The binder, an antibody Fv, covers a helical surface and adjoining loops on a DNA-binding NarL/FixJ family response regulator from Armatimonas. All structures and binding outcomes here are computed, not measured.

Target: MIEPEALKQAPSACPLSPAMLRLLQDAVALGTTNNKLLASHRGCPEETIKSLFYRINLALGTKSRSEAIMKAISEKWIDIKSDQH

Starting binder: VH: EVQLQQSGPELVKPGASVKMSCKASGYTFDDYITHWNKQSHGKSLEWIGYILQHFGNTGYNHKFKGKATLTVDKSSSTAYMDVRTLTSEDSAVYYCGREDYDMKMYWGQGTTLTVSS VL: DVLMTQTPLSLPVSLGDQASISCRSSQTSDDEDYPPFVEWYLQKPGQSPKLLIYKDSNRFSGVPDRFSGSGSGTDFTLKISRVEAEDLGVYYCFQNMGQYGTFGGGTKLEIK

Structure prediction before any mutation:
Amino acid sequence: MIEPEALKQAPSACPLSPAMLRLLQDAVALGTTNNKLLASHRGCPEETIKSLFYRINLALGTKSRSEAIMKAISEKWIDIKSDQH
Amino acid sequence: EVQLQQSGPELVKPGASVKMSCKASGYTFDDYITHWNKQSHGKSLEWIGYILQHFGNTGYNHKFKGKATLTVDKSSSTAYMDVRTLTSEDSAVYYCGREDYDMKMYWGQGTTLTVSS
Amino acid sequence: DVLMTQTPLSLPVSLGDQASISCRSSQTSDDEDYPPFVEWYLQKPGQSPKLLIYKDSNRFSGVPDRFSGSGSGTDFTLKISRVEAEDLGVYYCFQNMGQYGTFGGGTKLEIK
Repeated sequence: MIEPEALKQAPSACPLSPAMLRLLQDAVALGTTNNKLLASHRGCPEETIKSLFYRINLALGTKSRSEAIMKAISEKWIDIKSDQH
Repeated sequence: EVQLQQSGPELVKPGASVKMSCKASGYTFDDYITHWNKQSHGKSLEWIGYILQHFGNTGYNHKFKGKATLTVDKSSSTAYMDVRTLTSEDSAVYYCGREDYDMKMYWGQGTTLTVSS
Repeated sequence: DVLMTQTPLSLPVSLGDQASISCRSSQTSDDEDYPPFVEWYLQKPGQSPKLLIYKDSNRFSGVPDRFSGSGSGTDFTLKISRVEAEDLGVYYCFQNMGQYGTFGGGTKLEIK
């Protein structure tokens, strides 16, 4: 008889959109939260970087970009590998 | 075309609780933010907090933590604010605001709360 | 925590004048980790506030181009290049910091 606990799905709730996750992964890969550098890498206006971080902080309950990145790493939503360029 | 309709005025006694509503109609954004603000008569606005409509995440101004509780009904595009343990200092107009993804803010008409013996 | 100091409290003008309203955040200006977005509102008696400027300098739909927002760091300004009668009322700035927001104390724009 198969144990019901083996079928139980662990809760996995990432409140971030794919665009938000990409931004956090880019910030880790580049080692910066600077709007200009991230915008240049992404090919978007700096205002877009600022707006994405605004919504990330609201979704995560974090007050800074560094805090948001650390939380995403600790939750394993993003990868800390620096060999992704 | 987005319109916010807030619940009607409330006259309540000290010590009671009140629950206000803010319903969005027209086209709605998938995960917009609802903000709540307080304006006492003749004074500036105070920000109370926010709630994400689809995910229900909240953040509060520390002054209102434990005083106000924000909730949503996802299916009806309605946000709620519960204000507990009312005193005369809670008498104010309360506004909801809907922030779209471009950070444009749309305001409801306000709910007047009067707390009187 | 973070204050938003708005000046002046009262701004008497003649129609056609230029008007300038300032807001200063008590937040330190150099921290790229949580830059605020600033909004500007006009409120007339008995009405909800109306958004004029969002994200520091973007005019809301239908707002005339005589309104402009500027600033960075901790200092922000709303300018009206030629005041009209419909511009009279109380102006508020708001700094939107995500987890916290703070309104300025208001500026009453009124005729001399």

Residues are numbered sequentially along each chain. Each candidate is made from, and compared with, the best design so far, called the template.

Are heavy-chain Tyr50→Glu and light-chain Pro36→Leu likely to make the binder stickier? Tyr50 lies against target Leu58 and hydrogen-bonds to its backbone, while Pro36's backbone bonds to target Lys50. No, likely less sticky. The model cannot place this candidate reliably, so the cause is unclear.

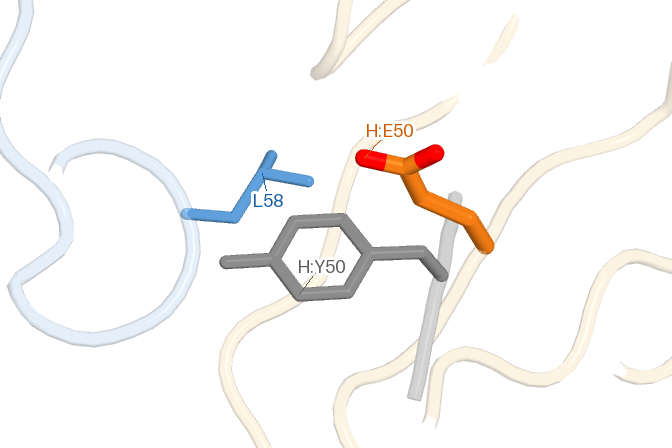
Heavy-chain Tyr50→Glu near target Leu58, with the old side chain gray, the new one orange and the target blue. The close-ups each come from a single predicted structure, whose polar contacts are dashed; a bond that most other predictions lack is treated as absent in the text.

Do heavy-chain Tyr50→Gln and Glu99→Trp, with light-chain Asp33→His, raise binding? Tyr50 meets target Leu58, Glu99 hydrogen-bonds to target Tyr54, and Asp33 rests on target Arg65. They don't; predicted binding falls sharply. No trustworthy pose emerges, though losing acidic groups may suit this basic surface poorly.

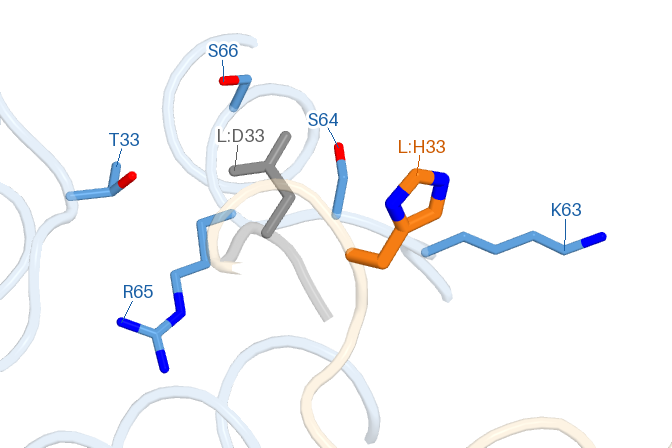
Light-chain Asp33→His near target Lys63, Ser64, Arg65 and Ser66.

Gain, loss or no change from heavy-chain Tyr50→Ser and light-chain Asn58→Leu, replacing the ring against target Leu58 and a side chain grazing target Glu47? No change is predicted, and the template stays. Neither new residue keeps a stable contact, and some heavy-chain contacts with target Arg55 and Ala59 disappear. The ring seems dispensable here.

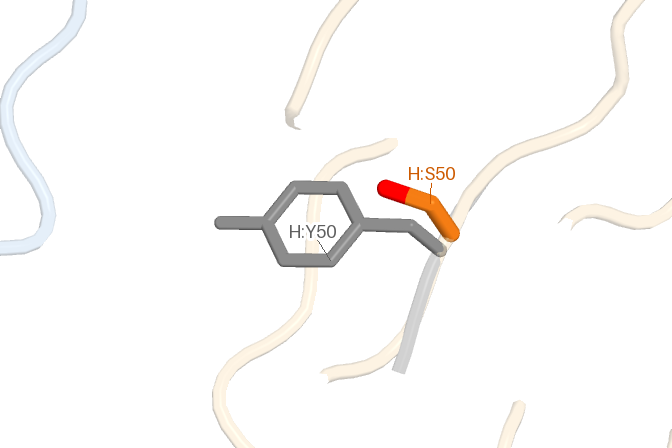
Heavy-chain Tyr50→Ser, with the old binder laid onto the new pose and no target residue close enough to draw.

Are heavy-chain Ile33→Leu and Tyr101→Ser, with light-chain Asn58→Met, gain-of-affinity substitutions? Ile33 touches target Arg55 and Leu58, Tyr101 leans on that arginine, and Asn58 brushes target Glu47. No, they reduce predicted affinity. The pose is uncertain, but a small serine may leave the arginine poorly covered.

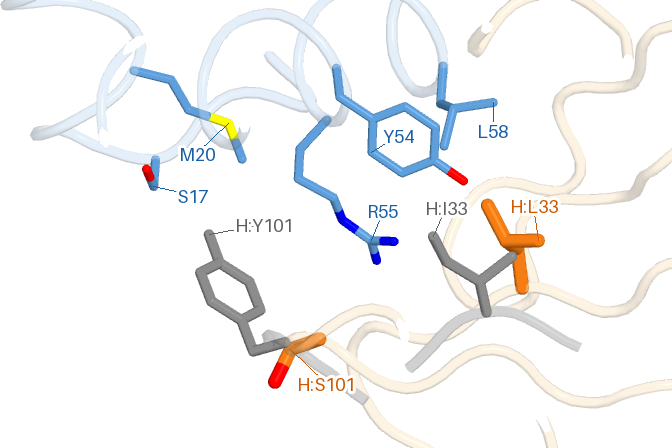
Heavy-chain Ile33→Leu and Tyr101→Ser near target Tyr54, Arg55 and Leu58.

Are heavy-chain Ile33→Asp and light-chain Tyr34→Arg and Phe37→Trp likely to make the binder stickier? Ile33 meets target Arg55 and Leu58, Tyr34 skims target Lys63, and Phe37 covers target Lys50, Ser51 and Tyr54. No, likely far less sticky. Without a dependable pose, charge beside the leucine, repulsion from Lys63 and an oversized ring are only possibilities.

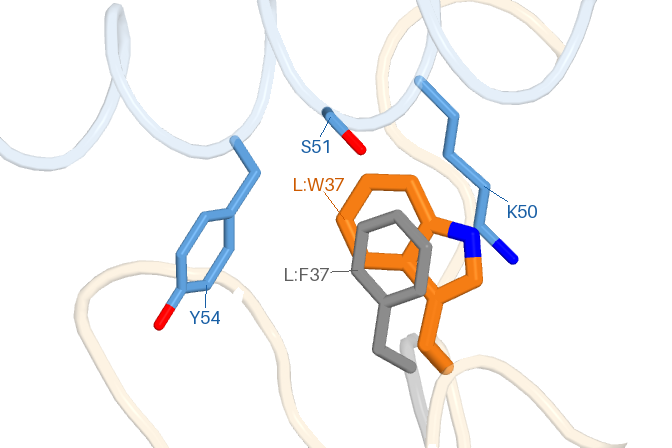
Light-chain Phe37→Trp near target Lys50, Ser51 and Tyr54, with the variant laid onto the earlier pose.

Do heavy-chain Leu52→Arg and light-chain Pro35→Asn raise binding, given that the leucine touches target Ala59 and the proline target Lys50? They do in the prediction, and both enter the template. Each keeps its contact, and the new asparagine hydrogen-bonds to target Asn35. The backbone bond to target Arg55 passes from heavy-chain Asp31 to Tyr101. Amides can both donate and accept hydrogen bonds, which may help here, but neither substitution is tested alone.

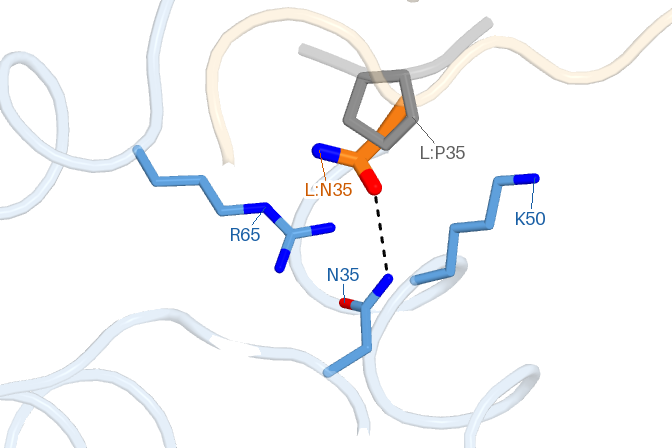
Light-chain Pro35→Asn near target Asn35, Lys50 and Arg65.

Gain, loss or no change from heavy-chain Ile33→Val and light-chain Gly98→Ala? Ile33 now rests on target Leu58, and Gly98 only skirts target Tyr54 and Leu58. No predicted change, so neither is kept. Alanine nestles against target Tyr54, Asn57 and Leu58, while the shorter valine hardly reaches Leu58. The effects may cancel.

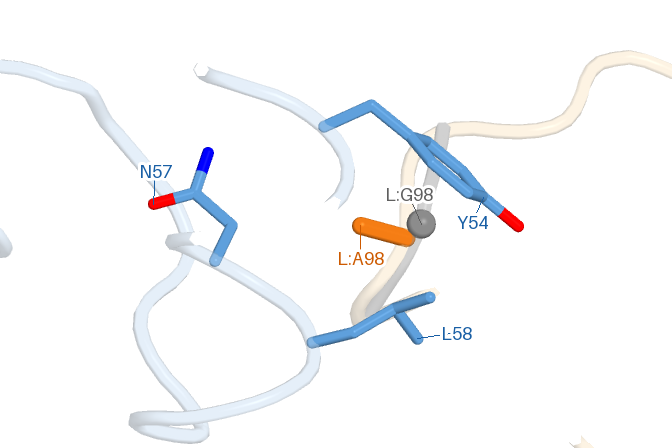
Light-chain Gly98→Ala near target Tyr54, Asn57 and Leu58.

Are light-chain Asn96→Lys and Gly98→Ala gain-of-affinity substitutions? Asn96 touches and hydrogen-bonds to target Tyr54, and Gly98 sits loosely by that ring and target Leu58. Yes, predicted affinity improves, and both join the template. Lysine keeps the contact without the bond, and alanine again meets target Tyr54, Asn57 and Leu58. Its methyl group plausibly fills a gap, this time with heavy-chain Ile33 intact, though lysine may contribute too.

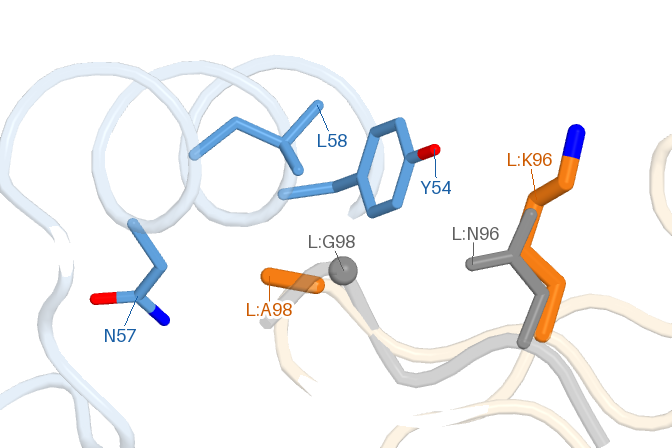
Light-chain Gly98→Ala and Asn96→Lys near target Tyr54, Asn57 and Leu58.

Are heavy-chain Glu99→Asp and Tyr101→His likely to make the binder stickier? Glu99 hydrogen-bonds to target Tyr54 and here forms a salt bridge with target Arg55, against which Tyr101 lies. No, likely much less sticky. Both replacements make only glancing contact. Aspartate keeps the charge and histidine keeps a ring, but both are shorter, suggesting that reach matters.

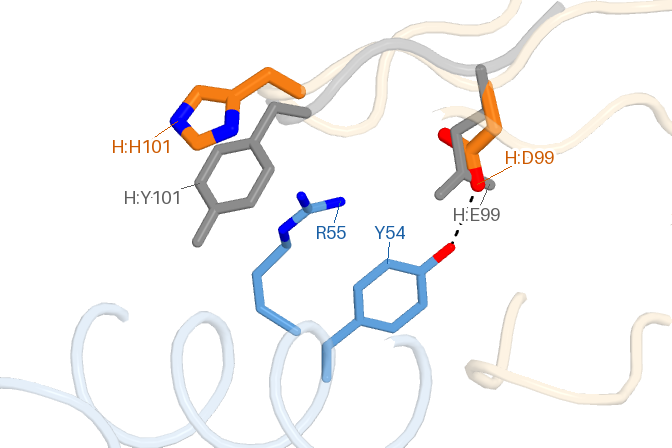
Heavy-chain Glu99→Asp and Tyr101→His near target Tyr54 and Arg55, with the old binder laid onto the new pose.

Do light-chain Tyr34→Ile, Phe37→Tyr and Met97→Asp raise binding? Tyr34 has no lasting contact, Phe37 lies on target Lys50 and Ser51, and Met97 grazes target Tyr54. They do, by prediction, and all pass into the template. Ile34 meets target Ser64, Tyr37 hydrogen-bonds to target Glu47 and the Ser51 backbone, and Asp97 forms a salt bridge with target Lys63. Light-chain Asp31 and Glu32 also gain backbone bonds to target Arg65 and Thr33, although Asp31 nears the like-charged target Glu46. The added hydroxyl and acid probably suit their polar neighbors, but credit cannot be divided.

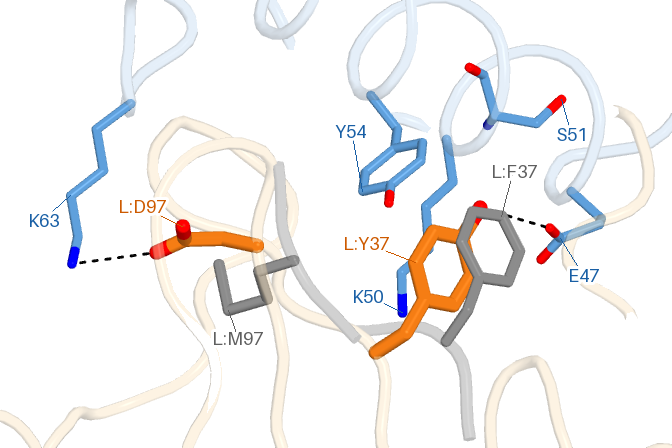
Light-chain Phe37→Tyr and Met97→Asp near target Glu47, Lys50, Ser51, Tyr54 and Lys63.

Gain, loss or no change from light-chain Pro36→Ile and Gln99→Ser? Pro36's backbone bonds to target Lys50, while Gln99 stretches along target Gly61, Thr62 and Lys63, bonding to the Thr62 backbone. A predicted loss. Isoleucine preserves its backbone bond, but serine touches only Lys63 and seems too short to span the loop. The backbone bonds of light-chain Asp31 and Glu32 also go.

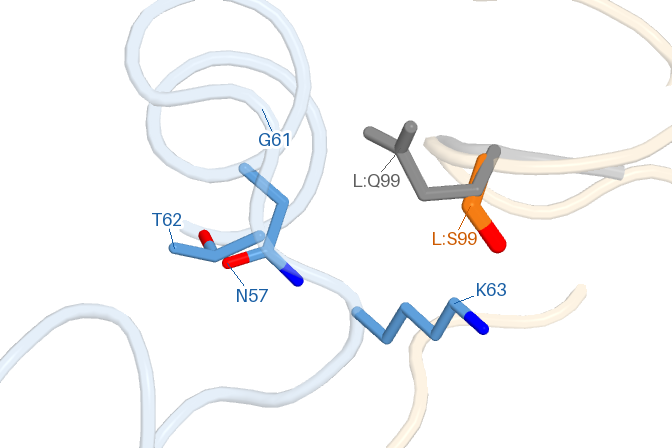
Light-chain Gln99→Ser near target Asn57, Gly61, Thr62 and Lys63.

Are light-chain Asp31→Tyr, Tyr37→Arg and Ala98→Thr gain-of-affinity substitutions? Asp31 meets target Asn35 and Arg65, Tyr37 spans target Glu47, Lys50, Ser51 and Tyr54, and Ala98 fits against target Tyr54, Asn57 and Leu58. No, they greatly reduce predicted affinity. The placement is unreliable, but arginine might repel Lys50, and threonine might crowd alanine's niche.

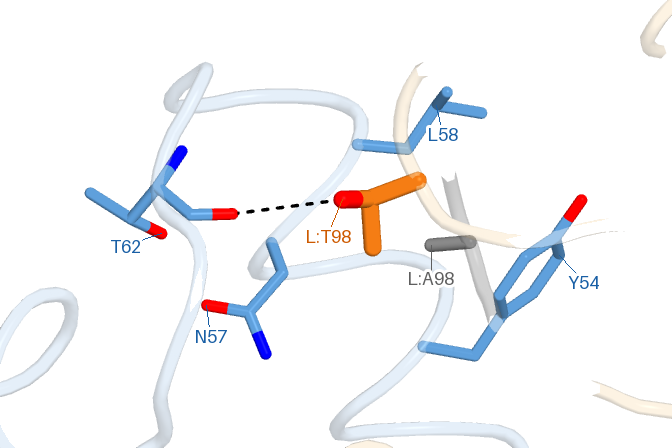
Light-chain Ala98→Thr near target Tyr54, Asn57, Leu58 and Thr62.

Are light-chain Asn35→Asp and Tyr100→Thr likely to make the binder stickier? The asparagine hydrogen-bonds to target Asn35 and Arg65 and touches target Lys50, while Tyr100 has no regular partner. No, likely unchanged, and the template stands. Aspartate forms salt bridges with Lys50 and Arg65, and threonine brushes target Lys63. The cost of stripping water from charges may offset the new attraction.

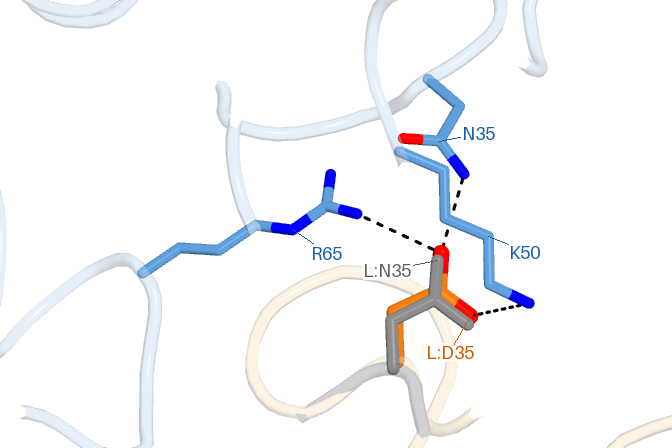
Light-chain Asn35→Asp near target Asn35, Lys50 and Arg65.

Do heavy-chain Arg52→Leu and light-chain Glu32→Pro and Pro36→Ile raise binding? Arg52 now bonds to target Leu58's backbone, Glu32 touches target Asn34 and bonds through its backbone to target Thr33, and Pro36 bonds to target Lys50. They don't; predicted binding drops steeply. Leu52 touches target Ala59 instead, Ile36 keeps its bond, and Pro32 loses contact. Light-chain Asp31 and Asp33 also lose backbone bonds to target Arg65. Proline, rigid and lacking a backbone NH, may distort this loop, though losing the arginine could also matter.

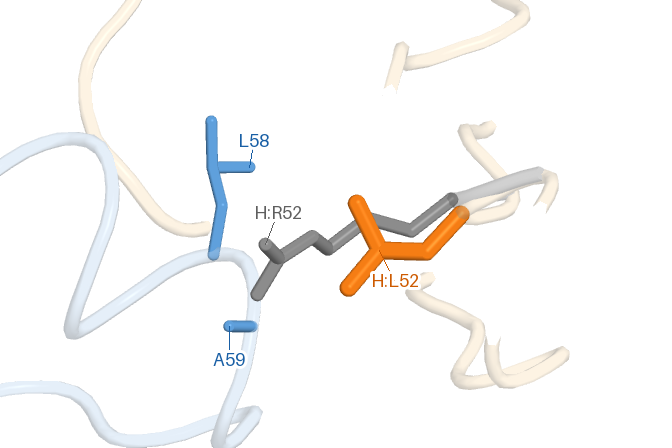
Heavy-chain Arg52→Leu near target Leu58 and Ala59, with the old binder laid onto the new pose.

Gain, loss or no change from heavy-chain Asn57→Thr and light-chain Pro36→Ile, where the asparagine grazes target Leu58 and the proline's backbone bonds to target Lys50? No change is expected, and neither is adopted. Threonine skims target Leu58, Ala59 and Gly61, and isoleucine keeps the bond. Light-chain Asp31 and Glu32 lose their backbone bonds as other contacts form. Ile36 therefore seems tolerable, hinting that its companions drove the earlier losses.

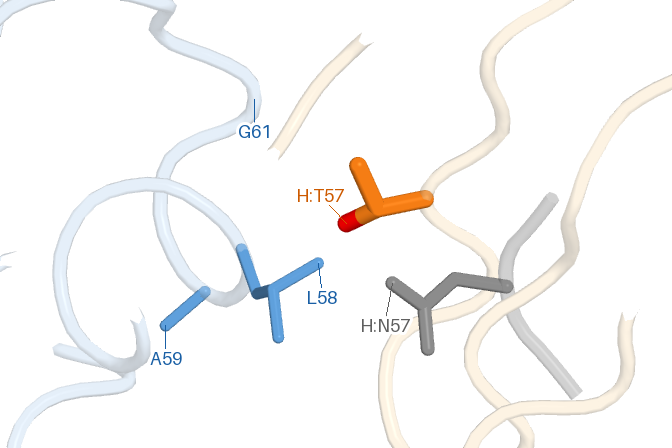
Heavy-chain Asn57→Thr near target Leu58, Ala59 and Gly61.

The best design carries heavy-chain Leu52→Arg and light-chain Tyr34→Ile, Pro35→Asn, Phe37→Tyr, Asn96→Lys, Met97→Asp and Gly98→Ala. It is predicted to bind far better than the starting binder, with a confidently modelled interface.

Final binder: VH: EVQLQQSGPELVKPGASVKMSCKASGYTFDDYITHWNKQSHGKSLEWIGYIRQHFGNTGYNHKFKGKATLTVDKSSSTAYMDVRTLTSEDSAVYYCGREDYDMKMYWGQGTTLTVSS VL: DVLMTQTPLSLPVSLGDQASISCRSSQTSDDEDINPYVEWYLQKPGQSPKLLIYKDSNRFSGVPDRFSGSGSGTDFTLKISRVEAEDLGVYYCFQKDAQYGTFGGGTKLEIK

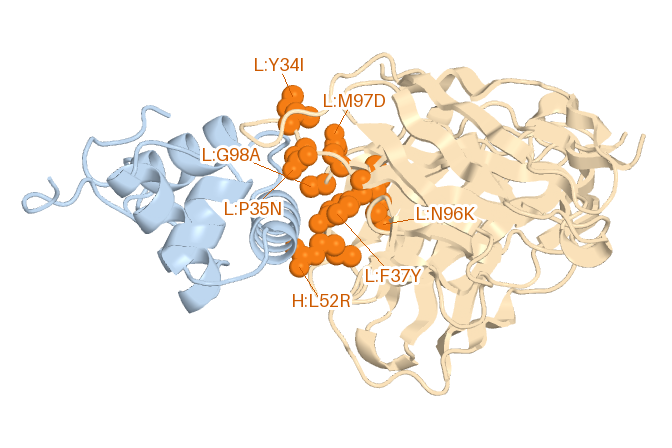
The final complex, with the target pale blue, the binder pale orange and the side chains that differ from the start as orange spheres.

Around target Tyr54, Arg55 and Leu58, the predictions favor the reach of heavy-chain Glu99 and Tyr101, nonpolar contact from heavy-chain Ile33 and small light-chain Ala98, and a hydrogen-bond donor in heavy-chain Arg52. Along target Glu47, Lys50 and Ser51, they favor light-chain Tyr37's ring and hydroxyl. Target Gly61 to Lys63 suits long, polar light-chain Gln99 and acidic light-chain Asp97. Light-chain residues 31 to 35 engage target Thr33 to Asn35 and Ser64 to Ser66, with either amide or acid serving at the binder's position 35.

The predictions disfavor candidates that shorten heavy-chain Glu99 and Tyr101 or light-chain Gln99, put charge at heavy-chain 33, tryptophan or arginine at light-chain 37, or proline at light-chain 32. Since substitutions always come in groups, these preferences remain inferences.